# A minibinder against the helices and loops of glutamate racemase

A leucine on a loop near the C-terminus of bacterial glutamate racemase offered a nonpolar foothold beside the enzyme's last helix. An 85-residue, three-helix minibinder was modelled across this surface. Nothing here was measured: the structures were predicted, and every judgment of binding was drawn from them.

Target sequence: MCIGVFDSGVGGLSVWREIIKVLPETSITYFSDSAYCPYGNRSQQEIIERAYLITDFLLSKEAAVIVVACNTATAAAIKALREKYRIPFIGMEPAVKPAALHSKSGTIGVLATRGTLNGNHFHASVERFASDVNVIAKVGEGLVELVESGETSGVKVKELLKIYINPMLEQGADHIVLGCTHYPFLLESIKEVAGDNVVIVDPAPAIALRTLNVISENIIPLSEMISKDVYPTTFYTTAPTGTLMMMAHRIDPDIPDKNFNKIEI

Starting binder: DDDDWDFDDDEFFFFFYYDKDELRELYFAALIKLFINEFKAFIKKLKKELKKGGGGDSVEEIAKAIREFIEELLRYLLKFFKNFR

Computed backbone of the complex, before any changes:
Amino acid sequence: MCIGVFDSGVGGLSVWREIIKVLPETSITYFSDSAYCPYGNRSQQEIIERAYLITDFLLSKEAAVIVVACNTATAAAIKALREKYRIPFIGMEPAVKPAALHSKSGTIGVLATRGTLNGNHFHASVERFASDVNVIAKVGEGLVELVESGETSGVKVKELLKIYINPMLEQGADHIVLGCTHYPFLLESIKEVAGDNVVIVDPAPAIALRTLNVISENIIPLSEMISKDVYPTTFYTTAPTGTLMMMAHRIDPDIPDKNFNKIEI
Amino acid sequence: DDDDWDFDDDEFFFFFYYDKDELRELYFAALIKLFINEFKAFIKKLKKELKKGGGGDSVEEIAKAIREFIEELLRYLLKFFKNFR
């Protein structure tokens, strides 16, 4: 048995790294749909079709729970996944509620993909929890591509971030929500642009904790998910493995090269 | 509105408050819940093995099973605390 984790690309590694901190011996199957990345501008139906194929693959690897470690895929597909399959799915929460409740200025920023910001879940969260708060949402055009190329710092990254973040700062945002699993890899650059008086909200730690609670609530046997392999995570990608391997090795250089696999689905 | 997607649990609200010590305590509490479930399942297995087995061999097998269970939990705890030092 394993935990299945999938993303359109390497962004889901930001969630994966939080899961391995709390479940260091647990078998994980990570799937990167890199040949179809980015998802942010794809149709809902196209994303759902990819999610079905990926889920069938993860089930073939005996996934007992699946983390949809992609805000765009969550927004587009998680309802369809829960309707079609019997296993638990954990999606990405946009973290609007905690930012709105902790904001002292009454203004928060949301940096996300177009698919996330157009989704019903984001709009519902804003209506329920941020009706008294000024929410400045920006589509982070180009940011996923920078992370997927491994370019997470430098002048080009910071200048692009300023385009999205400066309008939030000018309106007094005291929190910026990261609404894409790729964006935590830009965290240091985001902090440099946003300054020390702005809290950057990354949902990944909370999703890792949600994963533990879903396993507990569904009485999924942790002992049956303990890996007997040298390294407990196996990685799959629909593109050449080099980018996924590079980014994963930045998180844990001890991952064996043989744990990275290219697959076509 | 969308109950299938609602992660709003008041007990998880504080997870977005990134004090490392608070986060570590919340993770530890969640991990303990999983260990309690594993302990219950382990006890159920031991009771089943006692009913099948008998004599001195079942005592040695029980002692080995307990040792292996403890070693597994300790491995998780040691790595967990290493990750949050």

Every swap was made in the binder, and each mutant was compared with the parent sequence, the best design up to that point. Because swaps came in groups, the reasons offered are inferences.

## The L222 loop and the P24 corner

In E38T/A41W/L73M, only E38 had steady contacts beforehand, lying against target P221, L222 and S223 and hydrogen-bonding to the last two. Once these swaps were made, the predicted interaction was strengthened, and the mutant became the parent sequence. T38 kept the bond to the L222 backbone, W41 covered target P221 and E224, and M73 reached S223. Broader coverage of the loop may have outweighed the lost bonds to S223.

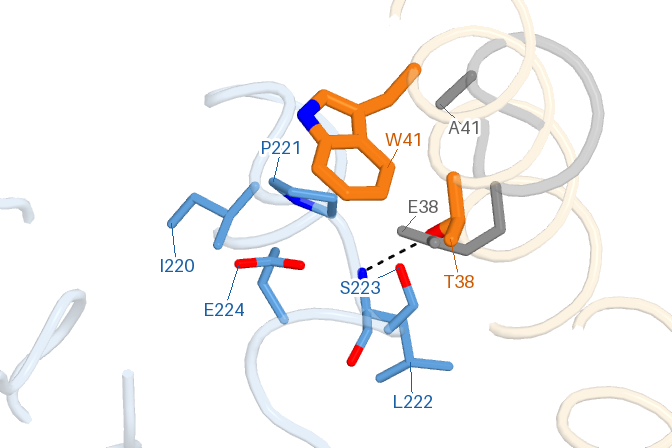
E38T and A41W beside target residues I220 to E224, with old side chains gray, new ones orange and target residues blue. Here and below, any dashes link polar atoms that lie close in one sampled model; only those that persist from model to model count as bonds in the text.

Y17F/Y76F removed two hydroxyls. Y17 had no steady partner, while Y76 rested on target L23, P24, E25, L222 and I226 and hydrogen-bonded to T26. The pair was predicted to improve binding and was carried forward. F76 retained L23, P24 and L222, and F17 grazed target P98 and D202. The largely nonpolar corner apparently did not need the hydrogen bond.

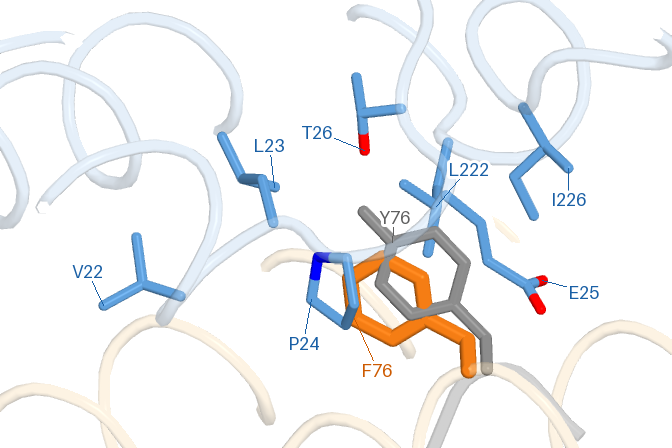
Y76F among target V22 to T26, L222 and I226.

## The helical face around L209 and A206

F12G/Y27W changed F12, which had no steady contact, and Y27, which lay on target V22, A208 and L209 and bonded to the P205 backbone. The predicted verdict was destabilizing for binding. W27 kept V22 and L209 but lost A208 and the bond, having no hydroxyl to offer. Glycine may also have loosened helix 1.

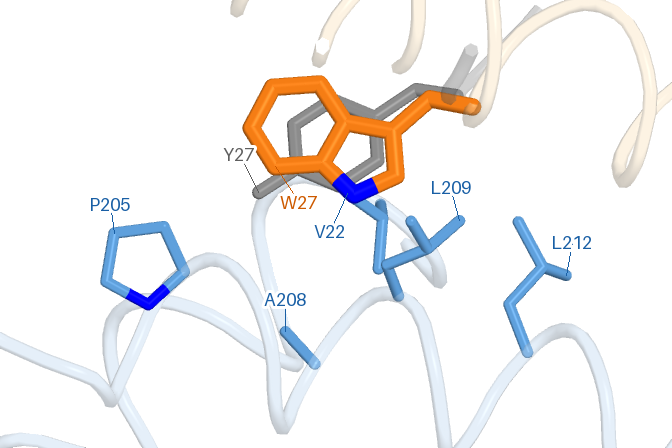
Y27W near target V22, P205, A208, L209 and L212.

In D10S/F16I/K33M, D10 had no steady partner, F16 sat on target A95, P98, P203 and A206, and K33 brushed S216. With these swaps, the modelled interaction was severely undermined. No reliable pose emerged, so contacts could not explain the result, although β-branched isoleucine may have fitted helix 1 poorly.

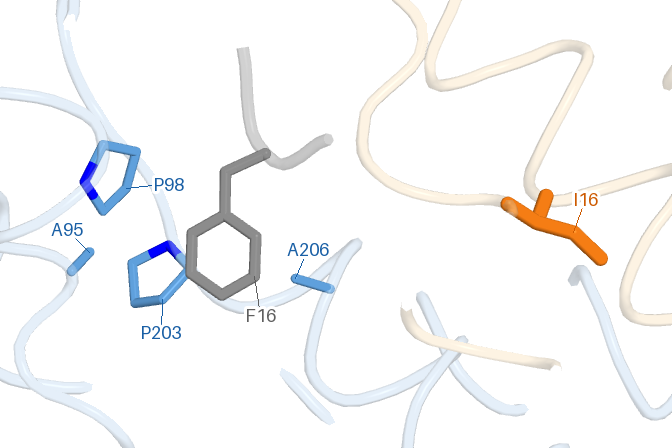
F16I laid onto the parent's pose, with target A95, P98, P203 and A206.

F12T/E72D/K79R altered the uninvolved F12 and two residues of helix 3. E72 touched target I226 and bonded to S223, and K79 touched P24 and formed a salt bridge with E25. The swaps were expected to make no difference to binding and were not kept. R79 preserved the bridge, as another cation should. The shorter D72 still touched I226 but lost S223 and lay near the like-charged E25.

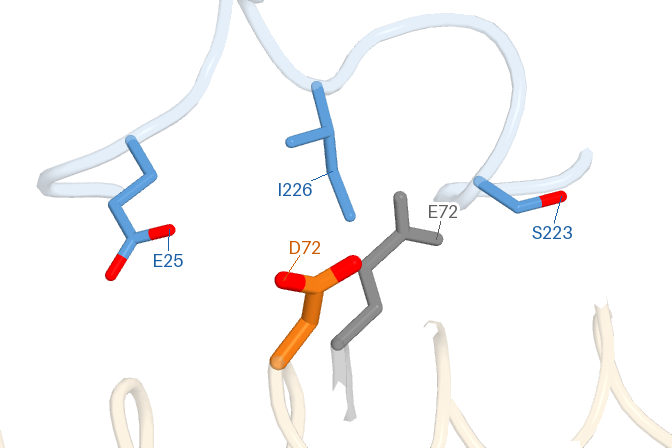
E72D with target E25, S223 and I226.

D2Y/L34F enlarged D2, which had no steady contact, and L34, which met target I215 and L222. The prediction classed this mutant as strongly destabilizing for binding. F34 added target L212 and S216, but the pose shifted, and binder Y27 and T38 lost their packing on A208 and L222, respectively. The ring may have been too bulky to let its neighbours seat.

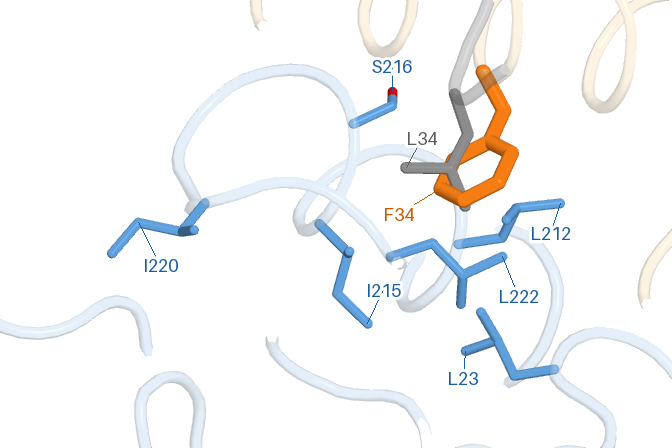
L34F among target L23, L212, I215, S216, I220 and L222.

D10P/F16I/L26I involved the unpartnered D10, F16 on the target's P98 patch, and L26 against target L209. Once these swaps were made, the predicted interaction was weakened. In a shifted pose, I26 kept L209, while I16 touched P98 and V201 but no longer A95, P203 or A206. This again cast suspicion on isoleucine, though proline could also have disturbed helix 1.

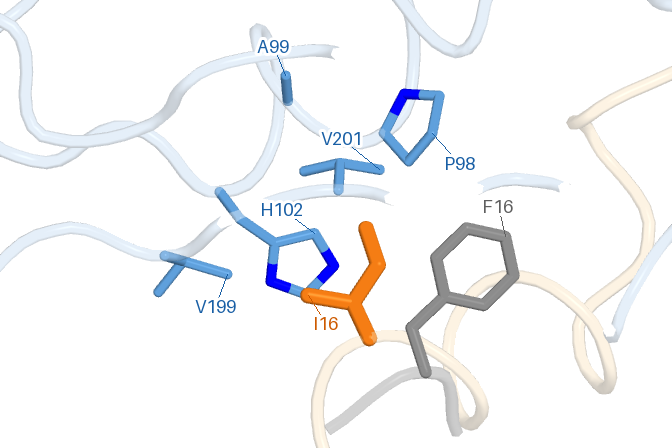
F16I with the old binder laid onto the new pose, near target P98, A99, H102, V199 and V201.

## The rim of the site

F7W/N83S changed both ends of the binder. F7 touched target H121, and N83 lay against K21 and bonded to its backbone. The pair was predicted to impair binding greatly. W7 moved to target R128 and F129, the shorter S83 lost the bond, and binder F16 left P98. New peripheral contacts seemed a poor exchange for those losses.

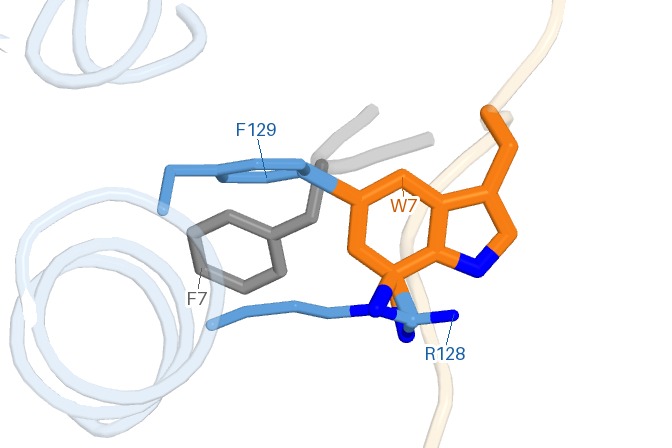
F7W with the old binder laid onto the new pose, beside target R128 and F129.

In W41Y/R75K/F84Q, W41 had covered target P221, S223 and E224, R75 had skimmed E25, and F84 had rested on K21 and V22. The computed verdict was a large destabilization of binding. The pose shifted, Y41 retained only P221, and Q84 found no steady partner. Giving up aromatic surface at two edges plausibly unseated the binder.

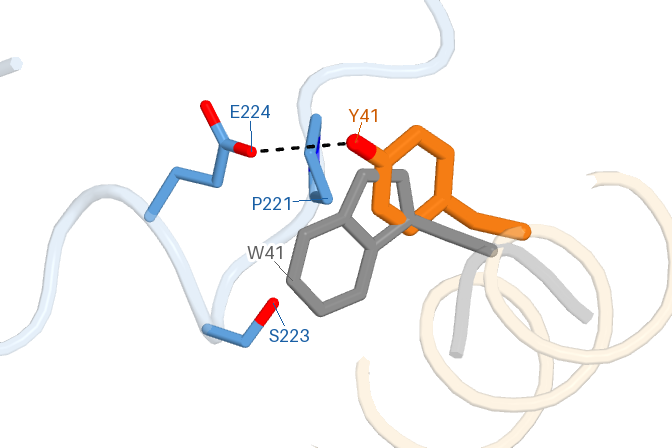
W41Y beside target P221, S223 and E224.

F7N/F13M/F14Y replaced three phenylalanines, of which only F7 had a steady contact, with target H121. After these swaps, the predicted interaction was preserved, and the parent sequence stayed. None of the new residues engaged the target steadily, suggesting that these positions contributed little in this pose.

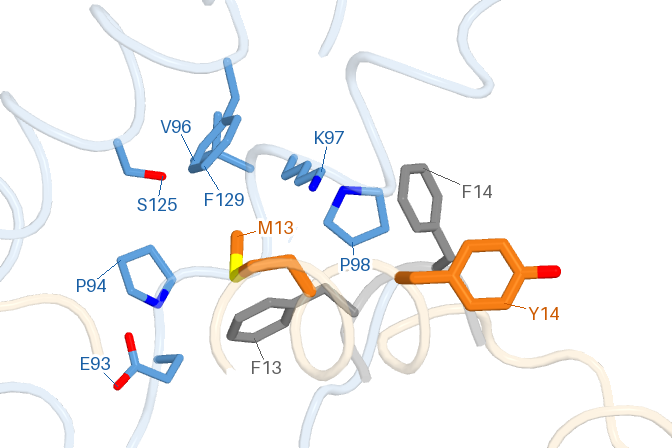
F13M and F14Y near target E93, P94, V96, K97, P98, S125 and F129.

D3E/L23R/E72D combined swaps at the unpartnered D3, at L23, which grazed target P205, and at E72, which touched S223 and I226. The mutant was predicted to improve binding and became the parent sequence. The pose shifted, D72 formed a salt bridge with target K228, and helix 1 gained contacts with P205, V201 and H102. Since E72D had also appeared in a neutral mutant, any benefit from it seemed to depend on the pose.

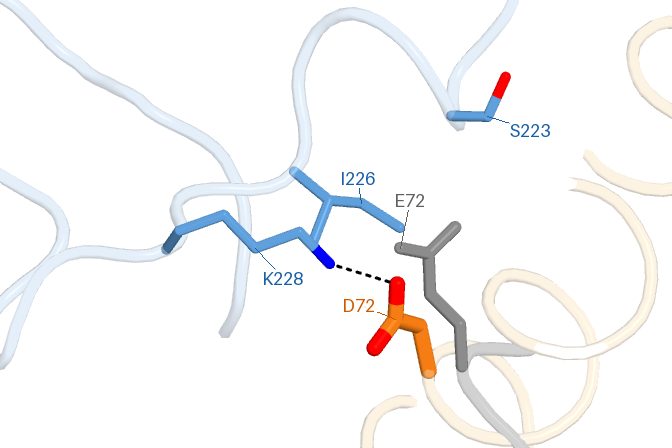
E72D with target S223, I226 and K228.

F69L/F80P/N83K altered helix 3, where F69 met target L222, S223 and I226, F80 met V22, and N83 bonded to the K21 backbone. This mutant was predicted to be strongly destabilizing for binding. It yielded no dependable pose. Proline, lacking a backbone NH, may have broken the helix, and K83 risked repulsion from target K21.

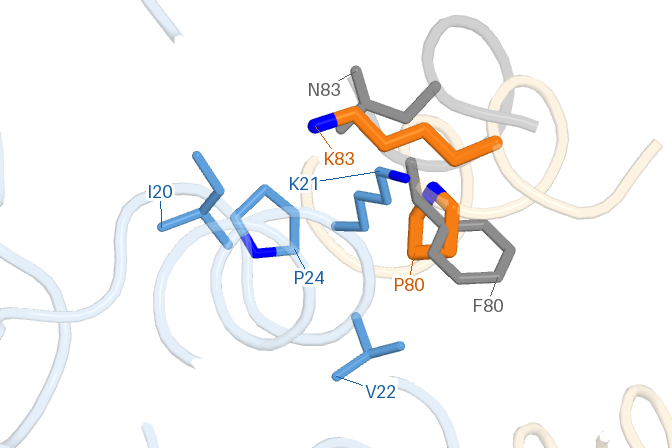
F80P and N83K near target I20, K21, V22 and P24.

## The P98 patch and its neighbours

F16L/L31V trimmed F16, then on target A95, P98, V201, P203 and A206, and L31, which only brushed V22 and L23. Once both swaps were made, the modelled interaction was strengthened, and they were kept. L16 held P98, P203 and A206, while V31 settled against target L212. A ring was evidently unnecessary at position 16, and leucine may have suited the helix better than isoleucine had.

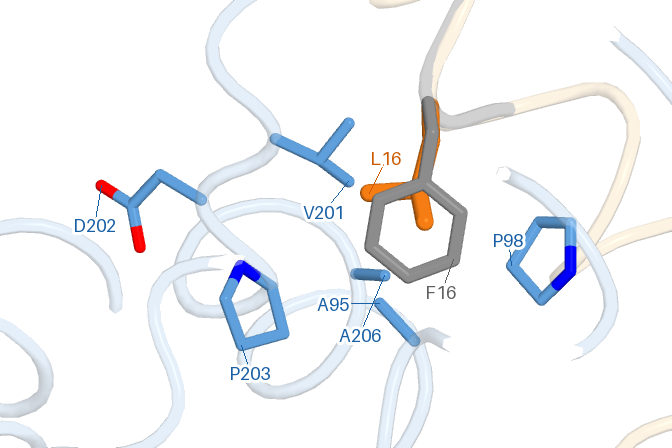
F16L among target A95, P98, V201, D202, P203 and A206.

In D6Y/F7T/F17Q, D6 had formed a salt bridge with target R82 and a backbone bond to E93, F7 had grazed E93, and F17 had spanned P98, H102, H175, V199 and V201. The swaps left predicted binding about the same and were not retained. Y6 lay on E93, and Q17 hydrogen-bonded to H102. That bond, with relief of the repulsion between binder D6 and target E93, may have offset the losses.

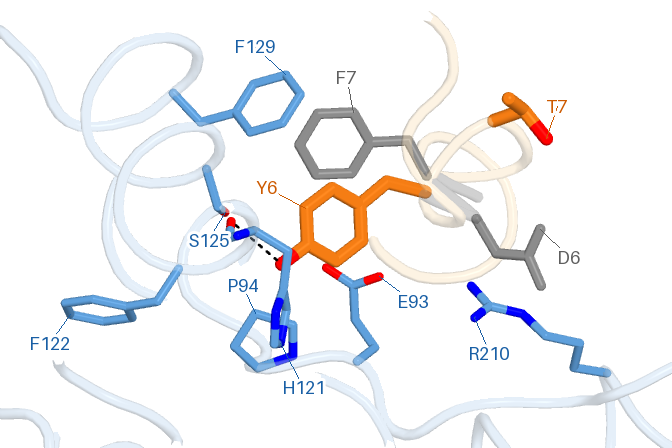
D6Y and F7T near target E93, P94, H121, F122, S125, F129 and R210.

D2N/W5Y/R23K changed the unpartnered D2, W5 on target E93, H121 and S125, and R23 on P205. The predicted verdict was neutral for binding, so the parent sequence stood. Y5 kept E93 and H121, added A124 and bonded to the H121 backbone, while K23 lost P205. Either aromatic seemed adequate at position 5.

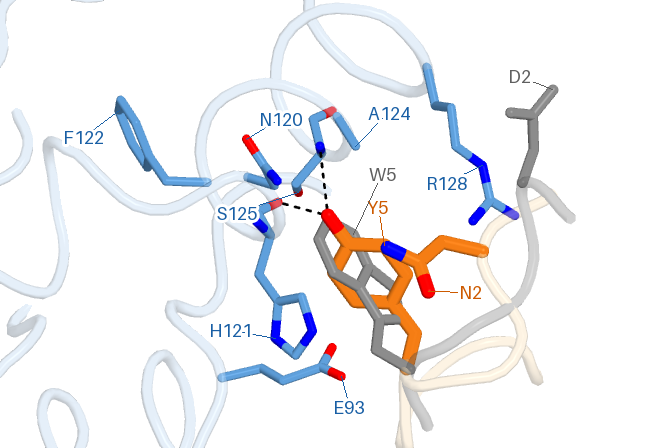
W5Y and D2N near target E93, N120, H121, F122, A124, S125 and R128.

F7L/Y27Q/K79Y replaced F7, barely on target E93, Y27, still on V22, A208, L209 and the P205 backbone, and K79, paired with E25. With these swaps, the predicted interaction was undermined. Q27 kept only V22, Y79 touched P24 and E25 without a salt bridge, and L7 moved to R128 and F129 as binder D6 lost its bridge to R82. Losing the tyrosine's close fit was one plausible cause.

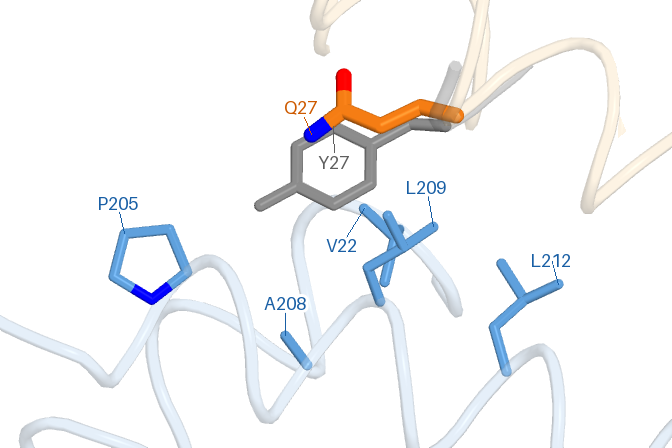
Y27Q near target V22, P205, A208, L209 and L212.

## The whole interface

The best design carried D3E/F16L/Y17F/L23R/L31V/E38T/A41W/E72D/L73M/Y76F. It had a confidently modelled interface and was predicted to bind far better than the starting binder.

Final binder: DDEDWDFDDDEFFFFLFYDKDERRELYFAAVIKLFINTFKWFIKKLKKELKKGGGGDSVEEIAKAIREFIEDMLRFLLKFFKNFR

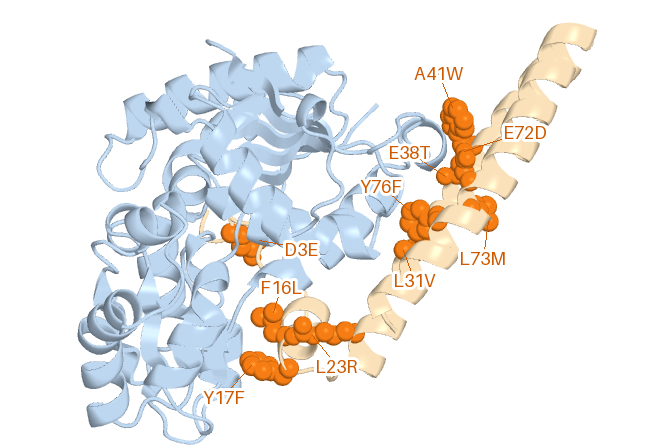
The final complex, with the target pale blue, the binder pale orange and side chains that differ from the start as orange spheres.

The predictions favored a broad nonpolar surface secured by a few polar contacts. At its center were binder Y27, with its ring on target V22, A208 and L209 and its hydroxyl available to the P205 backbone, and L16 on P98, P203 and A206. Modest aliphatic residues at 31 and 34 suited the target's L212 to S216 stretch, while T38, W41 and F69 covered its L222 loop. Phenylalanines at 76, 80 and 84 lined target K21 to P24, supported by N83 at the K21 backbone, a cation at 79 for E25 and an acid at 72 for K228.

The binder's N-terminal loop appeared more tolerant. Although no swap was tested alone, the predictions argued against helical prolines, isoleucine at 16, extra bulk at 34, replacing Y27 or N83, and reducing aromatic cover at 41 and 84.